# Design review: a minibinder against a Sesamum pectinesterase inhibitor domain-containing protein

The target is a pectinesterase inhibitor domain-containing protein from Sesamum.

Target sequence: MRSIRFITSIFFIAITFSNNLTPFITYAASEPNKNVTKEFITGICTKTSNPSLCLDVLKDLIGHPLASTTFSTLVVRPMTAAESRARRTHKMLQDMYRGLIDPSSEVRDRYQRCLLGYDDVIKFLANAKRYMRKNNDKQVKTYASSAMKRADSCDKSFARPPQEPLPLRNANQKFKDLCNIIVVICNKK

Starting binder sequence: MKEILKKILDTLFDMEDAALLHYLGVVFDDEDRGGATEESRAIRKADNDRANEIGAMIEAVREALK

A model of the two together, with the target as the first chain:
Amino acid sequence: MRSIRFITSIFFIAITFSNNLTPFITYAASEPNKNVTKEFITGICTKTSNPSLCLDVLKDLIGHPLASTTFSTLVVRPMTAAESRARRTHKMLQDMYRGLIDPSSEVRDRYQRCLLGYDDVIKFLANAKRYMRKNNDKQVKTYASSAMKRADSCDKSFARPPQEPLPLRNANQKFKDLCNIIVVICNKK
Amino acid sequence: MKEILKKILDTLFDMEDAALLHYLGVVFDDEDRGGATEESRAIRKADNDRANEIGAMIEAVREALK
Repeated sequence: MRSIRFITSIFFIAITFSNNLTPFITYAASEPNKNVTKEFITGICTKTSNPSLCLDVLKDLIGHPLASTTFSTLVVRPMTAAESRARRTHKMLQDMYRGLIDPSSEVRDRYQRCLLGYDDVIKFLANAKRYMRKNNDKQVKTYASSAMKRADSCDKSFARPPQEPLPLRNANQKFKDLCNIIVVICNKK
Repeated sequence: MKEILKKILDTLFDMEDAALLHYLGVVFDDEDRGGATEESRAIRKADNDRANEIGAMIEAVREALK
């Protein structure tokens, strides 16, 4: 980098993308200073099934420059959380299934339905992630919704006693709540 | 030309995923503990800043691919 003109050109480009580096305030006529607000994140999270979880996942985006904030920027956090939780829940189900002592065929079938459901969840989230990287909100919503339905079906397989183990019910609910964050973001476009 | 940018984009996606997995791990550990510590806030900020920097690079590469 030999020329002062090249340095200043690169610096000006960086300033127009960086909304919080205001030593060059004379360029404020474009809107380089707009950031993700608390009101924007709260506006998403209040529409979700679990606003507290949504805030845990999204609140650290407050202050992120709007010029570099896209659909993918918002969705990648709940998507990564959902993918991680799906794998943990699948492992929990495998451990629970292997640990059954003299189960009835009905109880065994419930765990098998949940395991098959989370096999599908993992595939659906892989597809949703691919479409997220293409900023395709419609396909992301489709696959996230399908994944959420599989977790709900797992819960519903425990309609009769014995009661669903509390760890499994809590895992399914957290997963559904994470998918709901994705769906709510998809609805805002 | 576009093949190199697509390869860079794939690498940036992998880097973003890794940063966010670490970040979300700390977020959920704080939830399980019942609150953040001074140390966990610092780690979350660093991970968050890194994920946002990678995200900005991703968007720049996407723009270049248009």

All structures and changes in binding described here are computational predictions, not measurements.

## Trial 1: E16V/E59Y

E16V/E59Y ranks far worse than the starting design, which remains the incumbent. Before the change, binder Glu16 on helix 1 rests against target Val76, and binder Glu59 on helix 2 hydrogen bonds to target Thr70. The variant has no reliable pose. Losing the glutamates' reach or polarity may matter, but neither mutation can be singled out.

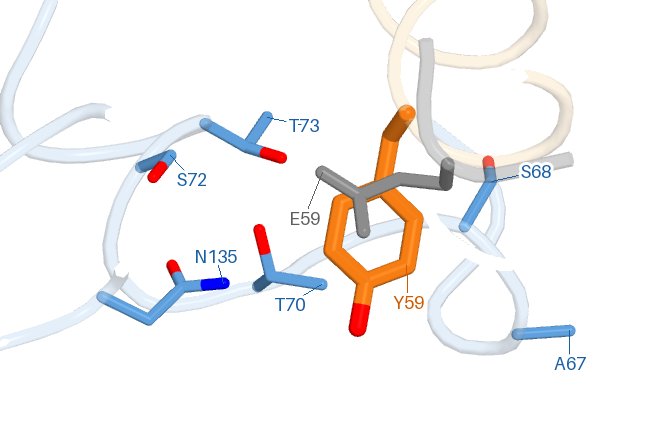
E59Y laid onto the earlier pose, with the old side chain gray, the new one orange and target residues, including Thr70, Ser72 and Thr73, blue. Dashes in these pictures mark polar contacts in a single prediction; only those that persist from model to model count as bonds in the text.

## Trial 2: F13Y/F28Y

Predicted affinity is much lower with F13Y/F28Y. Both mutations add a hydroxyl to a ring on helix 1. Binder Tyr13 stays against target Arg133 and gains a hydrogen bond to its backbone. Binder Tyr28 keeps target Arg85 but trades Leu53, Val57 and Ala81 for Arg88. The pose shifts, and binder Tyr23 and Val27 lose their packing on target Asp60 and Asp56, respectively. The lost packing plausibly outweighs the new hydrogen bond.

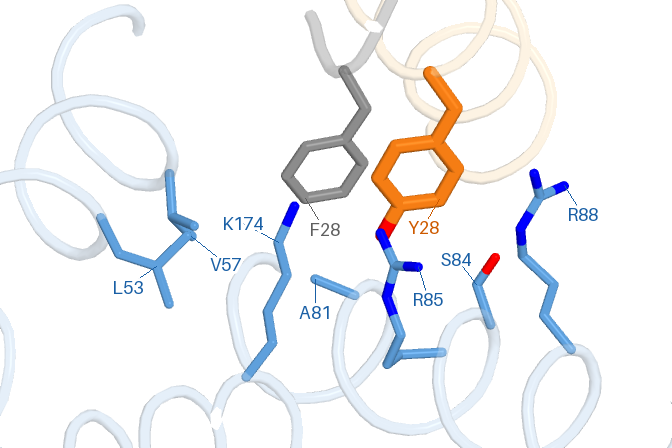
F28Y with target Leu53, Val57, Ala81, Arg85 and Arg88.

## Trial 3: F13W/L20Y

F13W/L20Y underperforms the incumbent by a wide margin in silico. In the incumbent, binder Phe13 lies against target Arg133, and binder Leu20 fits among target Val76, Arg77 and Thr80. Both replacements are bulkier and could crowd helix 1 away from the target, although the variant's placement is too uncertain to show this.

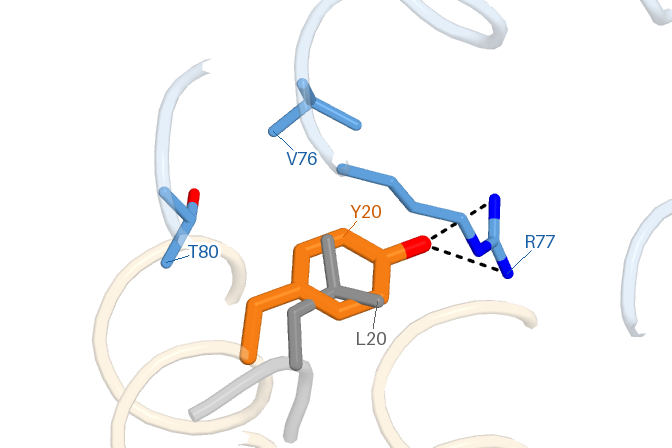
L20Y with target Val76, Arg77 and Thr80.

## Trial 4: N48S

N48S is predicted to be deleterious. Binder Asn48, on helix 2, hydrogen bonds to target Arg77 and to the backbone of target Asp60. The shorter serine keeps only the link to Arg77. Binder Val27 also loses target Asp56, and binder Phe28 loses target Ala81. In this pose, serine seems too short to bridge the asparagine's partners.

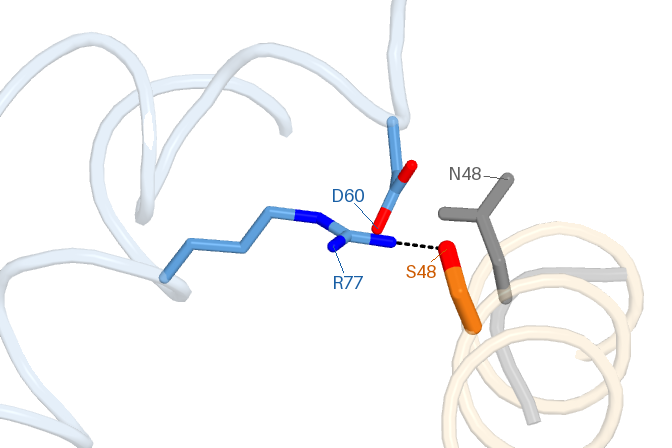
N48S with target Asp60 and Arg77.

## Trial 5: F13L/D17S

F13L/D17S is predicted to destabilize the complex strongly. The pair removes the binder ring that covers target Arg133, along with the binder carboxylate that forms salt bridges with target Lys129 and Arg133. No dependable binding mode emerges. This basic patch probably needs an aromatic partner, an acidic one or both.

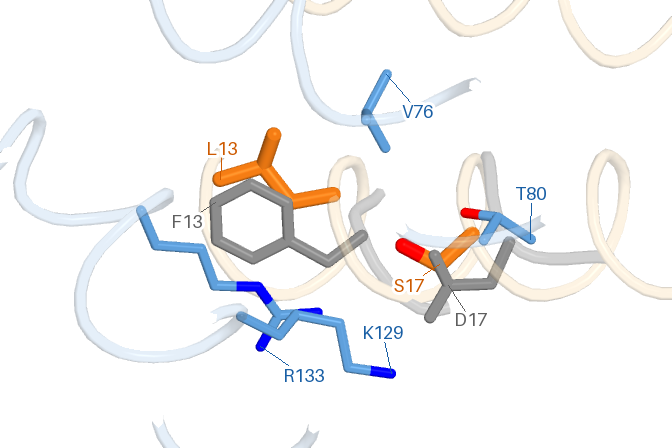
F13L/D17S with target Val76, Thr80, Lys129 and Arg133.

## Trial 6: L20V

L20V outperforms the starting design in silico and becomes the incumbent. Binder Val20 touches the same target residues as leucine: Val76, Arg77 and Thr80. Elsewhere, binder Glu31 loses its salt bridge to target Lys174, and binder Arg62 loses its hydrogen bond to target Ser72. A smaller aliphatic side chain evidently fits, but the contacts do not explain the gain.

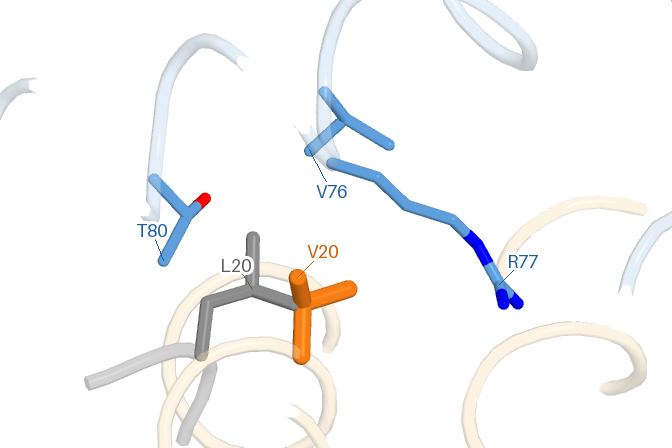
L20V with target Val76, Arg77 and Thr80.

## Trial 7: L12E/V20A

With L12E/V20A, predicted affinity is far lower. Binder Leu12 has no lasting contact with the target, whereas binder Val20 sits against target Val76, Arg77 and Thr80. The variant cannot be placed with confidence. Alanine may be too small for that surface, or a charge at position 12 may disturb the binder's own helix packing.

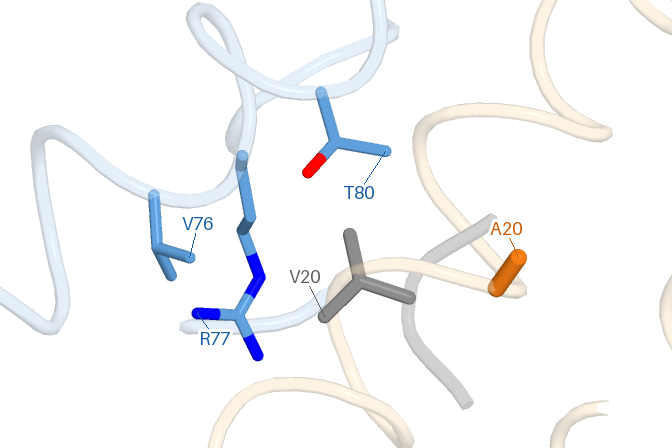
V20A with target Val76, Arg77 and Thr80.

## Trial 8: L24F/N48S

L24F/N48S ranks better, and both mutations join L20V in the incumbent. Where binder Leu24 touches target Thr80 and Ala81, Phe24 spans Val57, Arg77 and Ala81, a surface whose nonpolar parts could suit a broad ring. The pose shifts, and binder Ser48 hydrogen bonds to both target Asp60 and Arg77, with a backbone hydrogen bond to Arg77 as well.

The backbone of binder Gly25 also gains a hydrogen bond to target Arg88. There are costs: binder Val20 leaves target Val76, and binder Asp17 loses its salt bridge to target Arg133 while approaching the like charge of target Glu83. Since N48S alone ranks worse in the starting design, either Phe24 outweighs that penalty or the new setting suits serine better.

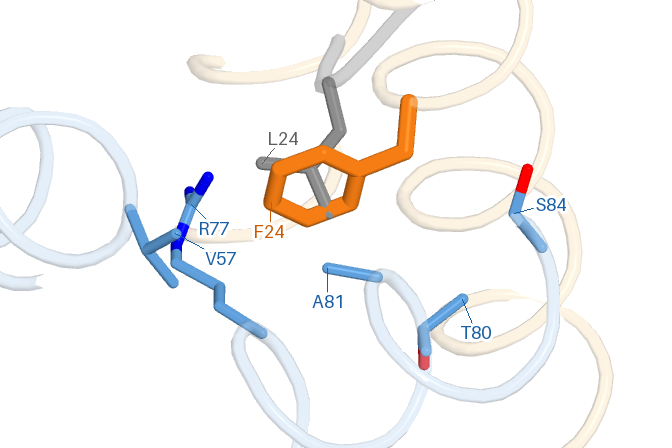
L24F with target Val57, Arg77, Thr80 and Ala81.

## Trial 9: E16N/F28L

E16N/F28L is predicted to be strongly deleterious. Binder Asn16 only grazes target Val76, which the longer glutamate leans on. The incumbent's Phe28 now lies across target Ala81, Ser84, Arg85 and Arg88, and leucine gives up Ala81. Binder Ser48 also loses hydrogen bonds, including the one to target Asp60. New salt bridges to target Arg85 and Arg133 apparently cannot compensate for these losses.

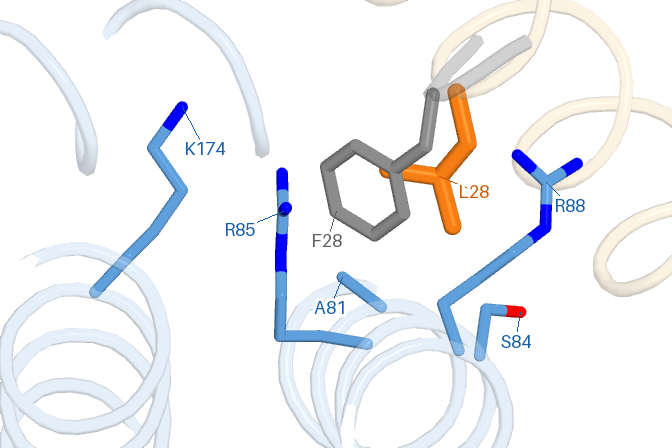
F28L with target Ala81, Ser84, Arg85 and Arg88.

## Trial 10: D17Q/F28A

The D17Q/F28A variant ranks far worse than the incumbent. Binder Gln17 replaces the repulsion from target Glu83 with a hydrogen bond, but its link to target Lys129 goes from a salt bridge to a hydrogen bond. Binder Ala28 retains none of the ring's steady contacts. The pose moves, and target Arg88 loses its bonds to binder Gly25, Asp29 and Asp32. The ring may help hold this end of helix 1 in place, though the lost charge at position 17 could contribute too.

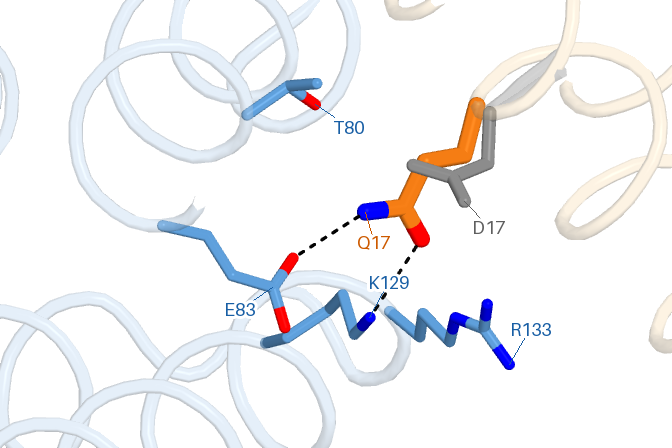
D17Q, with the old binder laid onto the new pose, near target Glu83, Lys129 and Arg133.

## Trial 11: D32Y

D32Y is predicted to destabilize the complex substantially. Binder Asp32 forms a salt bridge with target Arg88, while tyrosine finds no stable partner. The hydrogen bond from the binder's Gly25 backbone to that arginine also disappears. Salt bridges gained at target Arg85 and Arg133 do not rescue the design, suggesting that pairing with Arg88 is especially valuable.

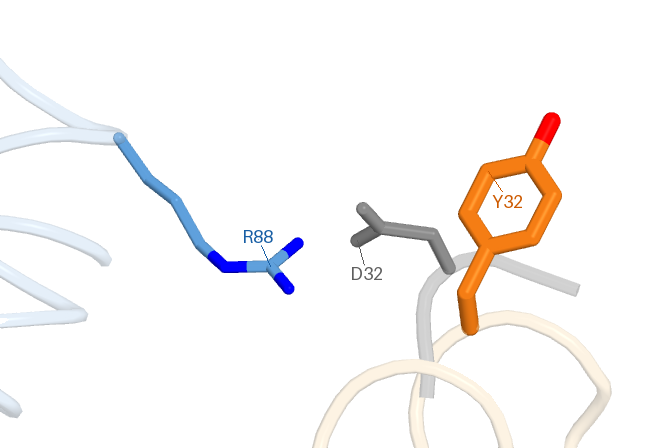
D32Y with target Arg88.

## Trial 12: F13K

F13K underperforms severely in silico. Binder Phe13 offers target Arg133 a flat aromatic face, whereas lysine would put a positive charge beside an already basic patch. The variant has no trustworthy pose, so lost packing and repulsion are only likely causes. This single mutation does show that position 13 is sensitive in its own right.

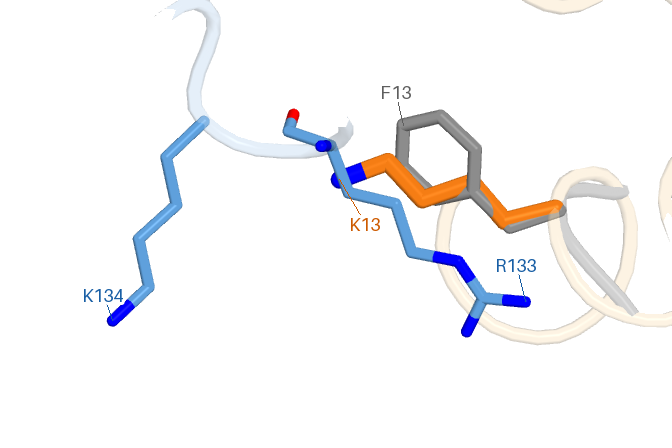
F13K laid onto the earlier pose, with target Arg133 and Lys134.

## Trial 13: V20L/F28Y

Predicted affinity is higher with V20L/F28Y, and this variant becomes the incumbent. The restored binder Leu20 reaches target Val76 as well as Arg77 and Thr80. Binder Tyr28 keeps the ring against target Ser84, Arg85 and Arg88 and hydrogen bonds to the backbone of Ala81. Binder Glu31 gains a salt bridge to target Arg85, while binder Tyr23 loses its hydrogen bond to target Asp60 and binder Phe24 leaves target Val57.

Valine ranks above leucine in trial 6, and F28Y belongs to a strongly deleterious pair in trial 2. The pose adopted with L24F/N48S may reward leucine's longer reach, tyrosine's hydroxyl or both. The trial does not separate them.

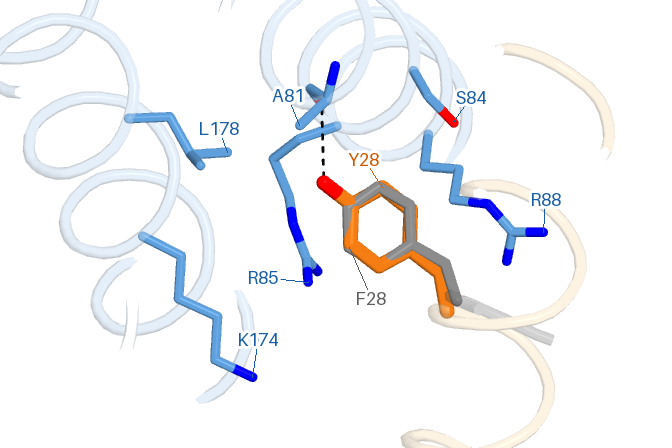
F28Y with target Ala81, Ser84, Arg85 and Arg88.

## Trial 14: I4L

I4L is predicted to be neutral and is not carried forward. Neither isoleucine nor leucine at binder position 4, early in helix 1, engages the target consistently. The pose shifts, but the outcome fits a conservative swap outside the interface.

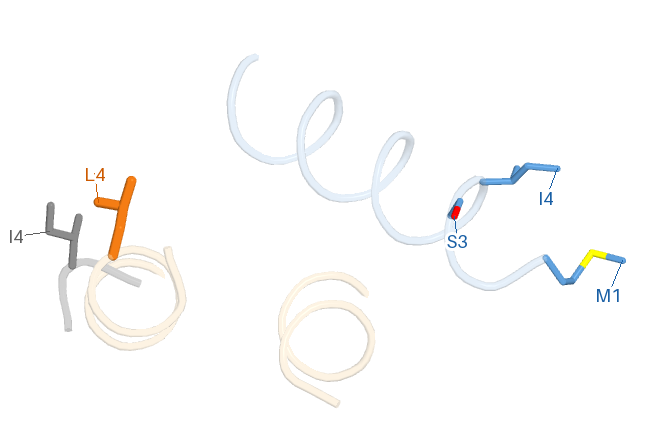
Binder mutation I4L with target Met1, Ser3 and Ile4.

## Trial 15: L5I/N52R

L5I/N52R ranks about level with the incumbent, which stays. Binder position 5 has no persistent target contact in either form. On helix 2, binder Arg52 keeps asparagine's contacts with target His64 and the Asp60 backbone, and adds a hydrogen bond to His64. However, it replaces a hydrogen bond to target Arg77 with a nearby like charge. Binder Met57 also picks up target Leu21. The gains and losses may cancel.

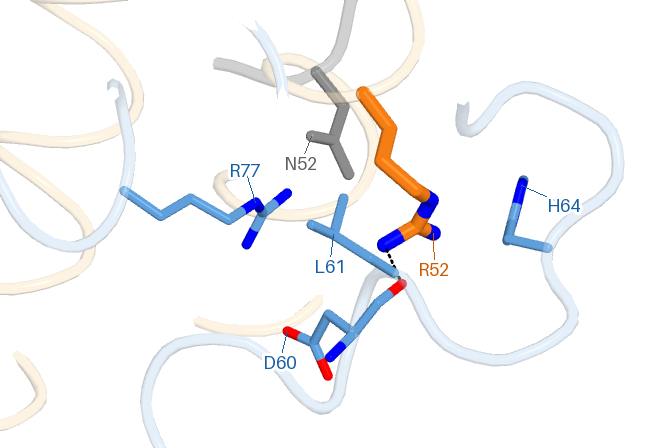
N52R with target Asp60, Leu61, His64 and Arg77.

## Trial 16: E16D/N52L

E16D/N52L leaves predicted affinity essentially unchanged, and the incumbent is retained. The shorter binder Asp16 scarcely reaches target Val76. Binder Leu52 gives up the hydrogen bonds to target Asp60 and Arg77 and nestles against Leu61 and His64. In the shifted pose, binder Phe24 regains target Val57, while binder Ser48 loses its backbone hydrogen bond to target Arg77. Added nonpolar packing plausibly offsets the losses.

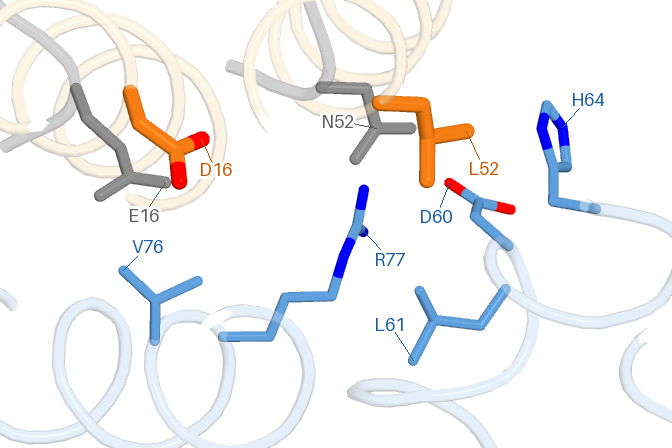
E16D/N52L with target Asp60, Leu61, His64, Val76 and Arg77.

## Trial 17: Y28D/D29E

In silico, Y28D/D29E performs about as well as the incumbent and does not replace it. Binder Asp28 loses tyrosine's hydrogen bond to the target Ala81 backbone, but bonds to target Ser84 and forms salt bridges with Arg85 and Arg88. Binder Glu29 only brushes target Arg88, where Asp29 has a salt bridge. The pose shifts, bringing binder Arg44 near the like charge of target Lys59. Charge pairing seems able to stand in for the ring at position 28, an option that leucine and alanine lack.

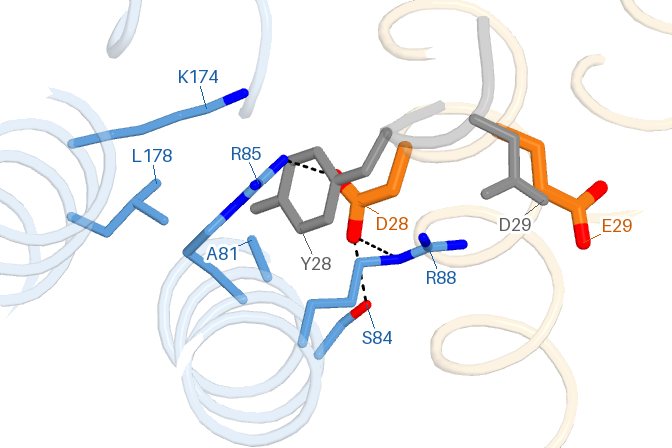
Y28D/D29E with target Ala81, Ser84, Arg85 and Arg88.

## The final design: L24F/F28Y/N48S

The best design overall is the incumbent from trial 13. It carries L24F/F28Y/N48S, with position 20 back at its original leucine. It ranks far better than the starting design, and its interface is predicted with confidence.

Final binder sequence: MKEILKKILDTLFDMEDAALLHYFGVVYDDEDRGGATEESRAIRKADSDRANEIGAMIEAVREALK

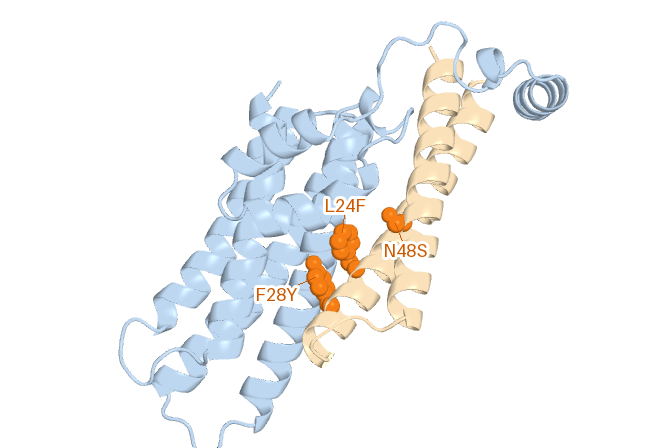
The whole final complex, with the target pale blue, the binder pale orange and the side chains of L24F/F28Y/N48S as orange spheres.

## What this target wants from a binder

The predictions favor a helix with a nonpolar center laid along target Val76, Arg77, Thr80 and Ala81. Binder Leu20, Leu21 and Phe24 supply that center. Position 20 suits a medium aliphatic side chain, with leucine or valine appearing in improved designs depending on context.

On either side, the predictions favor aromatic and acidic residues facing the target's basic patches. Binder Phe13, Asp14 and Asp17 meet the patch formed by target Lys129 and Arg133. Binder Tyr28, Asp29, Glu31 and Asp32 meet the one formed by target Arg85, Arg88 and Lys174. Single mutations give the clearest support for keeping Phe13 and Asp32. Position 28 takes a ring or, alongside D29E, an aspartate.

On helix 2, a small polar residue at binder position 48 links target Asp60 and Arg77, with serine favored only in designs that also carry Phe24. Position 52 appears tolerant. Binder Glu59 and Arg62 hydrogen bond to target Thr70 and Ser72, respectively, though neither is tested alone.

The predictions argue against lysine at binder position 13 and against trading the acid at 32 for tyrosine. With less certainty, because the evidence comes from paired mutations, they also disfavor alanine or tyrosine at 20, leucine or alanine at 28, and removing the acids at 16, 17 or 59.